Scientist: The target is a homolog of stage 0 sporulation protein A from the Terrabacteria group, possibly a single domain of it.

Its sequence is: MTNPVKTKRILIVEDSLEWQKVHITLLHAYSRIPLNVEIASNAREGLMYIEENLKTPFDLILTDLQMETDFHPQFAGEWLVKQIKQIKEYQNVPIVIISATYNIDFIASSLGVDSLSKRSLINNSNNYNLMLDEQLL

The starting design, a 78-residue minibinder, is: MGFVARVLRFVPRVLRILRRFGRRNSKVQREILEIIDKIIEILKKGDISEEDQDKIEELVDIMAVLVDVAEEEERRRR

A model of the two together, with the target as the first chain:
């Protein structure tokens, strides 16, 4: 008798309703393990969900960069990553920045997290599946 | 590159996918059509702001991702 694969919990932080739907479509197509997906529409809502889930942390956090603009000059996603990094229950939880921002790799590297360019999904949506394999398996 | 040129680059691919679906029950097909409708709604406003142009560029990118998803689903069905 094999043990069932544990459901992985993913938090998506994204303010575009259309990109939220793309995330959902891509996650539903990913069939290697069962997923539970929660969506926050801005960085502050994302942090609220994280703080509400300290006992059972998310297994993966996917966040955009350009959301609320009142964190200027930094992106809201940069602010969010810095906040999460201060929470001990989340020290080993992978964070991937998913953004159309040109310098996404530099920003992600400076924060010590991974990145996936939204532009890299054009004509190669399988890059999303490869990211999930890397982060969840 | 301007947003009109980007839209025109994808037109043949989008038309091919829509012809293959036959019926309009595919979730991805409906999402593609919703994106097209949103682009048209913005263009109908007339004076296209920088915010409107940025939104259209986002929608074109999303459409391109969804077309790739639709093509991948088609390959799996054979």
């Amino acid at each position: 008798m094999t043990n069932p694969v544990k459901t992985k919990r993913i938090l998506i932080v994204e303010d575009s309703l259309e990109w939220q739907k793309v995330h959902i479509t891509l996650l539903h197509a990913y069939s290697r393990i069962p997923l539970n997906v929660e969506i926050a529409s801005n960085a502050r809502e994302g942090l609220m969900y994280i703080e509400e889930n300290l006992k059972t942390p998310f297994d993966l956090i996917l966040t955009d960069l350009q959301m609320e603009t009142d964190f200027h000059p930094q992106f809201a996603g940069e602010w969010l990553v810095k906040q999460i990094k201060q929470i001990k229950e989340y020290q080993n939880v992978p964070i991937v920045i998913i953004s159309a921002t040109y310098n996404i790799d530099f920003i992600a590297s400076s924060l010590g997290v991974d990145s996936l360019s939204k532009r890299s999904l054009i004509n190669n949506s399988n890059n999303y599946n490869l990211m999930l394999d890397e982060q969840l398996l | 590159m301007g947003f009109v040129a980007r839209v025109l680059r994808f037109v043949p691919r989008v038309l091919r996918i829509l012809r293959r679906f036959g019926r309009r029950n595919s979730k991805v097909q409906r999402e593609i059509l919703e994106i097209i409708d949103k682009i048209i709604e913005i263009l109908k406003k007339g004076d296209i702001s920088e915010e409107d142009q940025d939104k259209i560029e986002e929608l074109v990118d999303i459409m391109a991702v969804l077309v790739d998803v639709a093509e991948e689903e088609e390959r799996r069905r054979r």

Where does it sit?

Colleague: Its second and third helices lie against a target helix bearing Glu18, Trp19, Lys21, Val22 and Thr25, with Ser16 nearby, and against the stretch from Leu121 to Ser125. Every structure and outcome here is a computer prediction, not a measurement.

Scientist: Is binding enhanced by mutating the binder with K55A and E58D?

Colleague: No, it is predicted to be greatly diminished. Lys55 forms a salt bridge with the target's Glu18, which alanine cannot do. Glu58 hydrogen-bonds to target Ser16 and rests against Trp19, whereas the shorter aspartate hydrogen-bonds to Trp19 instead. Either mutation could be responsible.

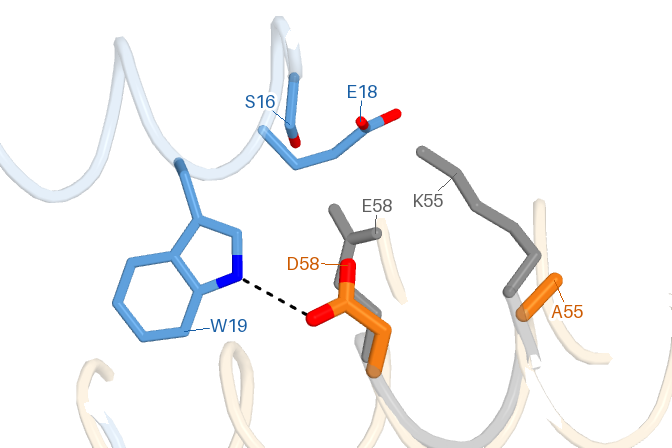
E58D and K55A by target Ser16, Glu18 and Trp19, with old side chains gray, new ones orange and target residues blue. The close-ups each come from a single predicted structure, whose polar contacts are dashed; the discussion ignores those that don't recur across predictions.

Scientist: Would E31Y with K38Q make a stronger or weaker binder?

Colleague: Much weaker, by prediction. Glu31's hydrogen bond to target Thr25 gives way to tyrosine leaning on Lys21. Lys38's salt bridge to target Glu18 becomes a neutral hydrogen bond, which probably suits that acid less well.

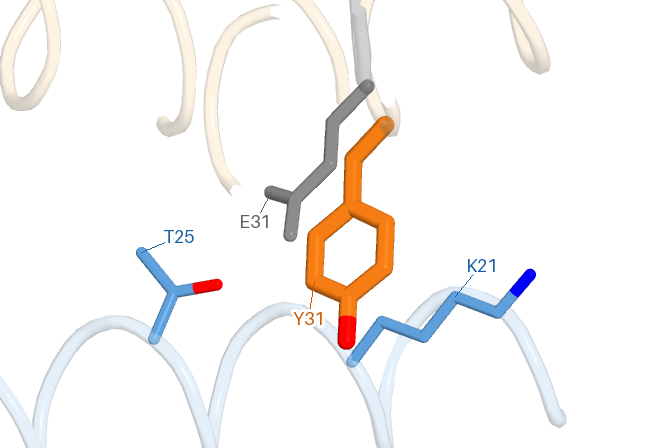
E31Y with target Lys21 and Thr25.

Scientist: Is the binder worse after K44A and K55H than the best design so far?

Colleague: Yes, it is expected to bind worse. Position 44 has no lasting contact either way. Histidine, shorter than lysine and mostly uncharged, only grazes target Glu18, and the binder's Ile35 and Lys38 stop nestling against that residue. Losing the Lys55 salt bridge is again a plausible cost.

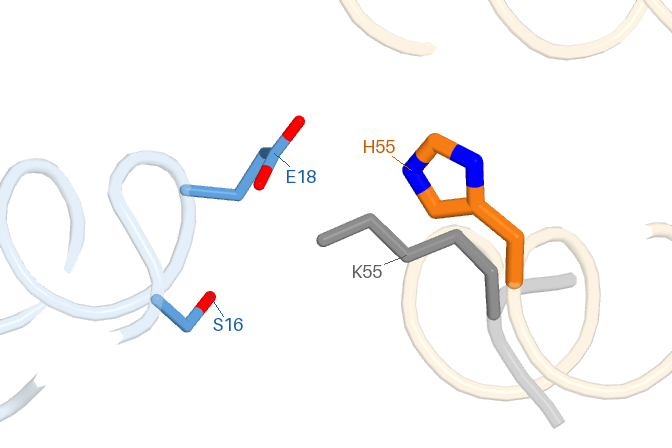
K55H with target Ser16 and Glu18.

Scientist: Are E58H and D68S harmful or helpful to the complex?

Colleague: Very harmful, in the prediction. Glu58 normally hydrogen-bonds to target Ser16, and Asp68 to both the backbone and side chain of Ser125. With both replaced, the binder has no reliable placement, so I can't describe new contacts.

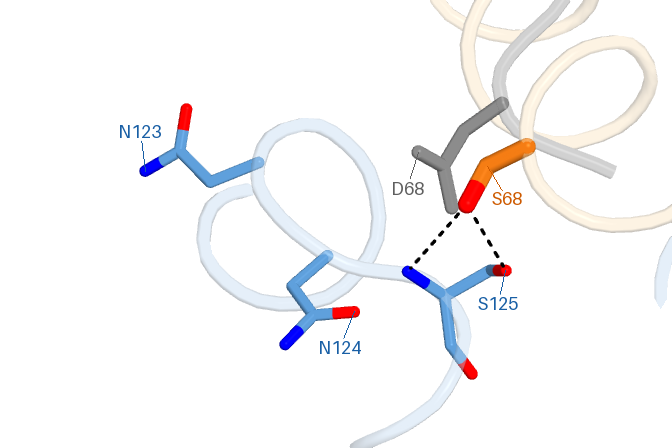
D68S with target Asn123, Asn124 and Ser125.

Scientist: Does the R13W, K27Y variant enhance binding?

Colleague: No, predicted binding is essentially unaltered. Position 13, on the binder's first helix, stays clear of the target. Lys27 brushes target Ile24, Thr25 and His28, and tyrosine brushes only Thr25. Such peripheral positions seem able to take bulky rings. We keep the starting design.

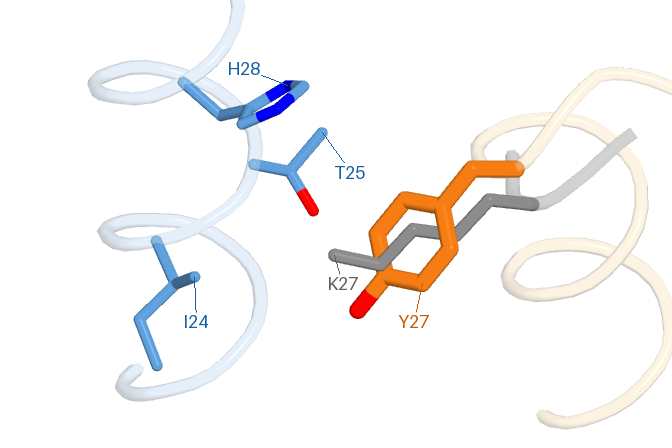
K27Y with target Ile24, Thr25 and His28.

Scientist: With E58N and D68S, would you call it stronger or weaker?

Colleague: Far weaker, as modelled. Asn58 hydrogen-bonds to target Trp19 in place of Ser16. Ser68 keeps the hydrogen bonds to target Ser125 but fits less snugly against it, and the binder's Lys55 loses its salt bridge to Glu18. Both variants containing D68S also change position 58, so the blame can't be divided.

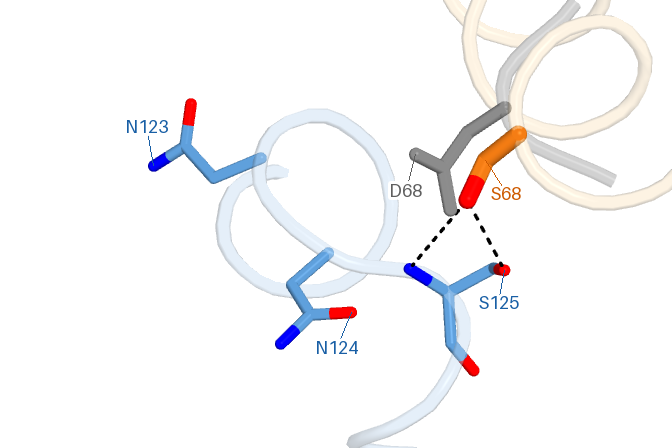
D68S with target Asn123, Asn124 and Ser125.

Scientist: Do E31L and E58D leave a worse binder than the best design so far?

Colleague: No, it is computed to bind about the same, so neither is kept. Leu31 gives up the hydrogen bond to target Thr25 and lies against Lys21, while Asp58 again trades Ser16 for Trp19. That points toward K55A as the costly partner in the earlier pair, unless leucine is compensating here.

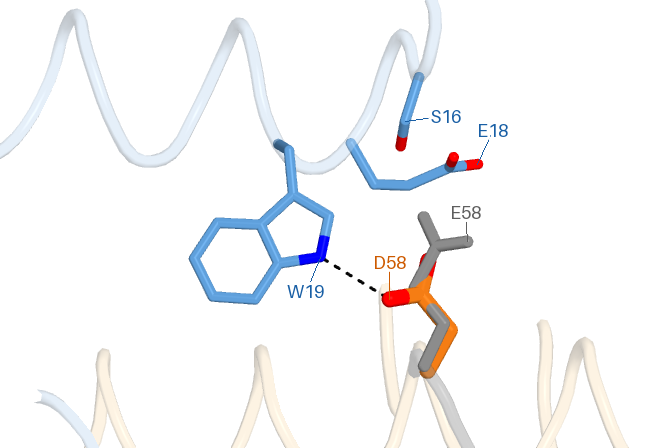
E58D with target Ser16, Glu18 and Trp19.

Scientist: Is P12A with I35V harmful or helpful?

Colleague: Helpful, by prediction, and this becomes the best design so far. Position 12 has no stable target contact, though replacing proline could steady the first helix. Valine loses Ile35's contact with target Glu18, while the binder's Leu66 settles against Thr25. That Leu66 contact also appears in poorer variants, so the contacts don't explain the gain.

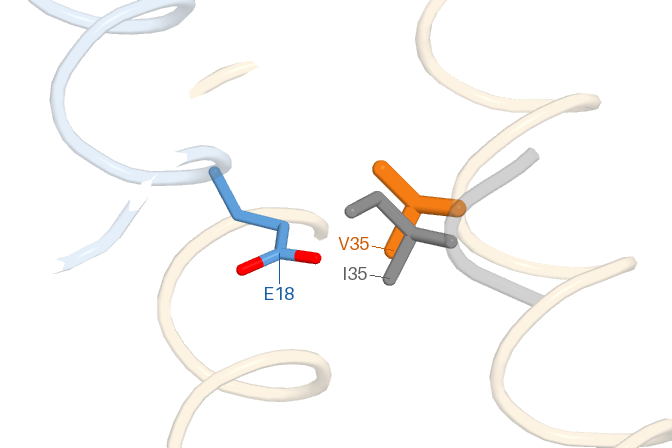
I35V with target Glu18.

Scientist: On that new background, do K27R and I62L enhance binding?

Colleague: No, they are predicted to diminish it sharply. Either residue at 27 only skims target His28. Leu62 meets Glu18, Trp19 and Val22 on the target just as isoleucine does, but the binder's Val65 shifts from Leu121 to Leu26. I suspect leucine's different branching disturbs a close hydrophobic fit.

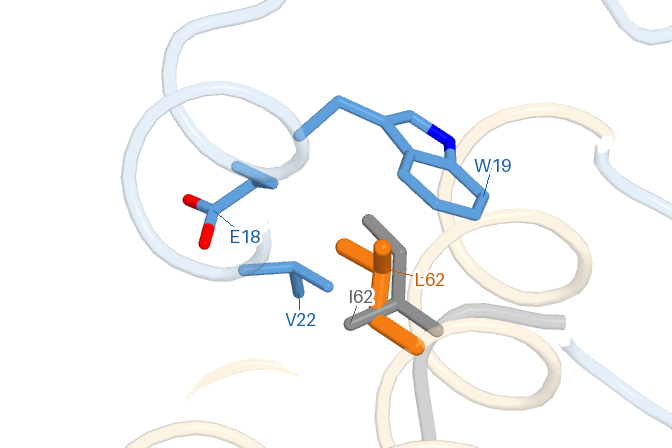
I62L with target Glu18, Trp19 and Val22.

Scientist: Would V65Y and V69L give a stronger or weaker binder?

Colleague: The model says much weaker, and finds no convincing arrangement for the complex. Val65 sits against target Leu121 and Ile122, while Val69 is at the fringe of Leu26 and Ser125. Enlarging both may overcrowd that surface.

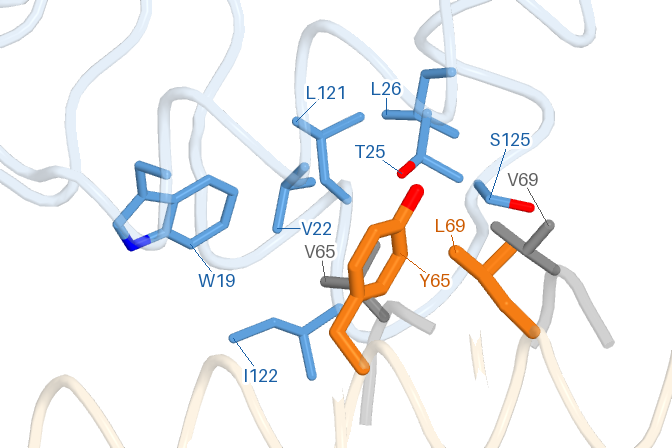
V65Y and V69L with target Trp19, Val22, Thr25, Leu26, Leu121, Ile122 and Ser125.

Scientist: Is it a worse binder after L59A and L66V?

Colleague: Yes, predicted binding is far worse, and the docking is too uncertain to read. Leu59 lies against target Glu18 and Leu66 against Thr25. Shrinking both could leave gaps at the interface or loosen the binder's own helices.

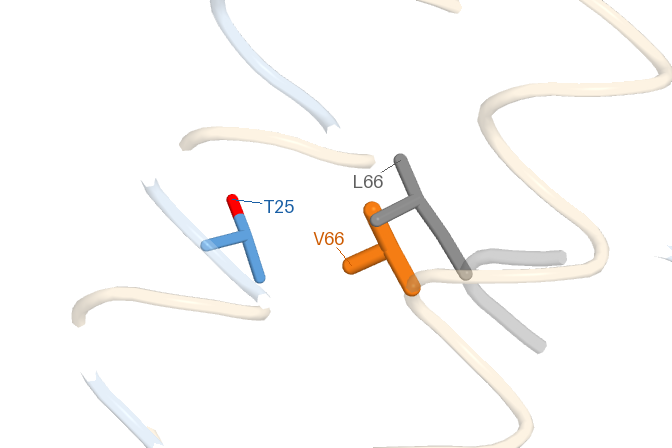
L66V with target Thr25.

Scientist: Do Q53E and A64G harm or help the complex?

Colleague: They are predicted to help, and both join P12A and I35V in the best design so far. Position 53 doesn't engage the target as either residue. Ala64 rests on target Ile122, whereas Gly64 makes a backbone-to-backbone hydrogen bond with Asn123. Glycine usually destabilizes helices, but dropping the methyl group may let this one approach the target's loop. Q53E could contribute too.

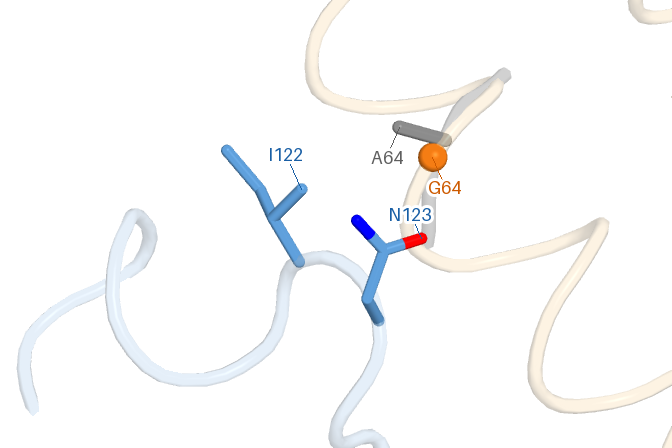
A64G with target Ile122 and Asn123.

Scientist: From there, is binding enhanced by K55R and I62M?

Colleague: No, the prediction is a steep decline. Arg55 preserves the salt bridge to target Glu18, and Met62 still touches Glu18, Trp19 and Val22. The binder's Glu58 switches its hydrogen bond from Ser16 to Trp19, but a similar switch was tolerated earlier. Flexible methionine may simply fit less well than isoleucine, though the contacts don't settle it.

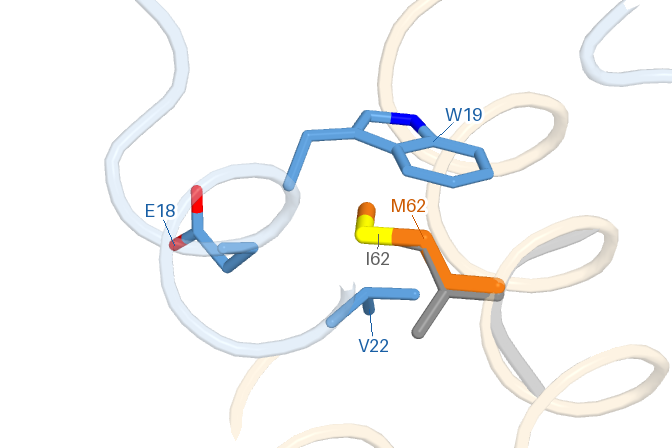
I62M with target Glu18, Trp19 and Val22.

Scientist: Would you call the D37G, V65I variant stronger or weaker?

Colleague: Weaker, in the model. Position 37 stays off the target. Val65 now touches target Leu26, Leu121 and Ile122, and isoleucine adds Trp19 and Val22. However, the binder's Asp61 loses a salt bridge to target Arg119, and Asp68 draws away from Asn123 and Asn124. The extra carbon may prop the helix away from that loop.

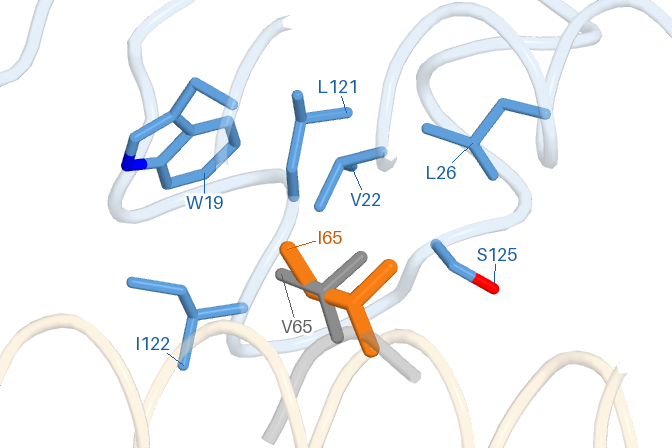
V65I with target Trp19, Val22, Leu26, Leu121, Ile122 and Ser125.

Scientist: Is the binder worse with E31L and V65I than the best design so far?

Colleague: Yes, it is expected to bind far worse. Leu31 again exchanges the hydrogen bond to target Thr25 for contact with Lys21. Ile65 again reaches Trp19 and Val22, with the same losses at Asp61 and Asp68. E31L was tolerated in an earlier pairing, so I suspect V65I more.

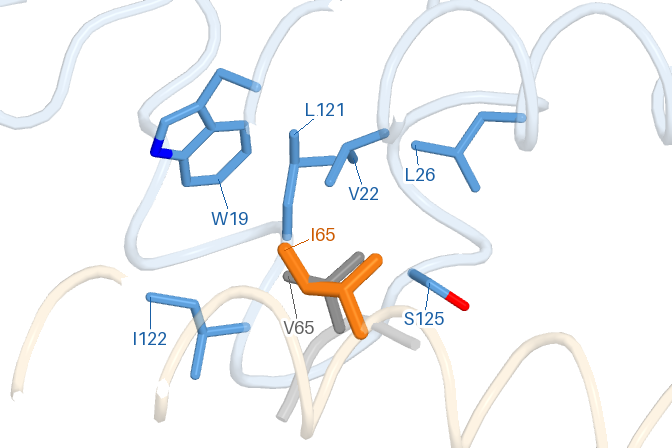
V65I with target Trp19, Val22, Leu26, Leu121, Ile122 and Ser125.

Scientist: Are I62M and V69L harmful or helpful?

Colleague: Very harmful, as computed. Met62 keeps isoleucine's neighbors. Val69 only skirts target Thr25, Leu26 and Ser125, while leucine reaches Ala29 and gains a backbone hydrogen bond with Ser125. Those additions don't explain a decline. Every variant replacing Ile62 fares badly, suggesting its shape matters, though none changes it alone.

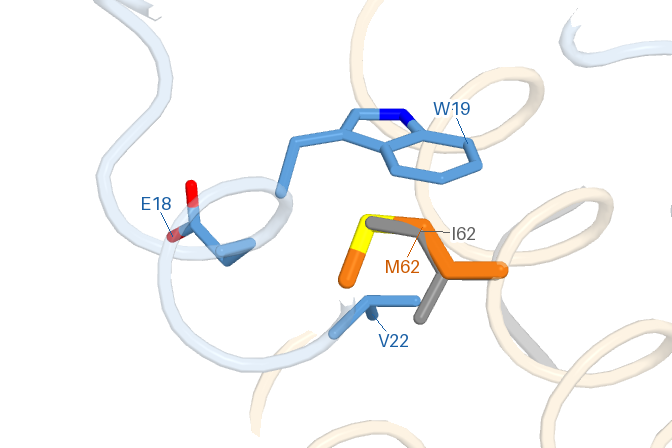
I62M with target Glu18, Trp19 and Val22.

Scientist: Does M1P with V65I enhance binding?

Colleague: No, predicted binding is greatly diminished. The binder's first residue has no steady contact before or after. Ile65 once more spreads onto target Trp19 and Val22, while Asp61 loses Arg119 and Asp68 loses Asn123 and Asn124. The same pattern with three different partner mutations implicates V65I.

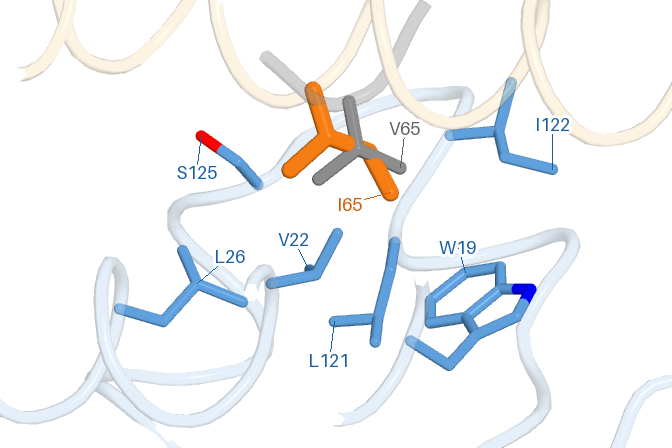
V65I with target Trp19, Val22, Leu26, Leu121, Ile122 and Ser125.

Scientist: Which design comes out best overall?

Colleague: The one carrying P12A, I35V, Q53E and A64G. It is predicted to bind better than the start, with a confidently modelled interface.

Its sequence is: MGFVARVLRFVARVLRILRRFGRRNSKVQREILEVIDKIIEILKKGDISEEDEDKIEELVDIMGVLVDVAEEEERRRR

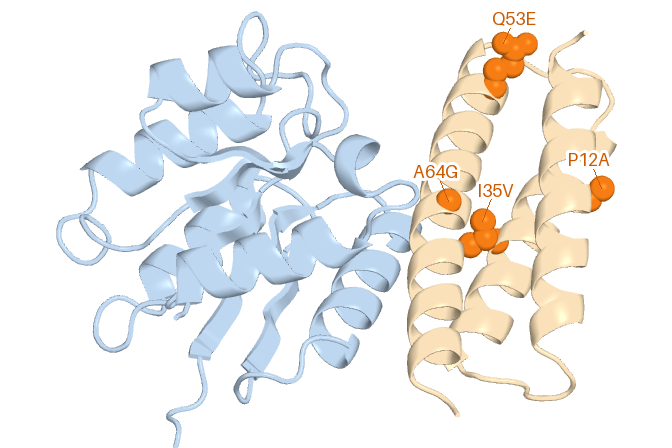
The final complex, with the target pale blue, the binder pale orange and side chains that differ from the start as orange spheres.

Scientist: So what does this target want from a binder?

Colleague: The predictions favor positive charge around the target's Glu18, supplied by the binder's Lys38 and Lys55, with Leu59 alongside. They favor a closely fitted hydrophobic center: Ile62 against target Trp19 and Val22, Val65 against Leu26, Leu121 and Ile122, and Leu66 against Thr25.

Along the target's loop, they favor Asp61 paired with Arg119, glycine at 64 beside Asn123, and Asp68 hydrogen-bonded to Ser125. The binder's Glu31 and Glu58 add hydrogen bonds to target Thr25 and Ser16, though leucine and aspartate there are tolerated together.

They disfavor neutralizing the lysines around Glu18, reshaping Ile62, enlarging Val65, or trimming Leu59 and Leu66 together. Because the mutations come in pairs, each single assignment is an inference, but a close fit appears to matter more here than touching additional target residues.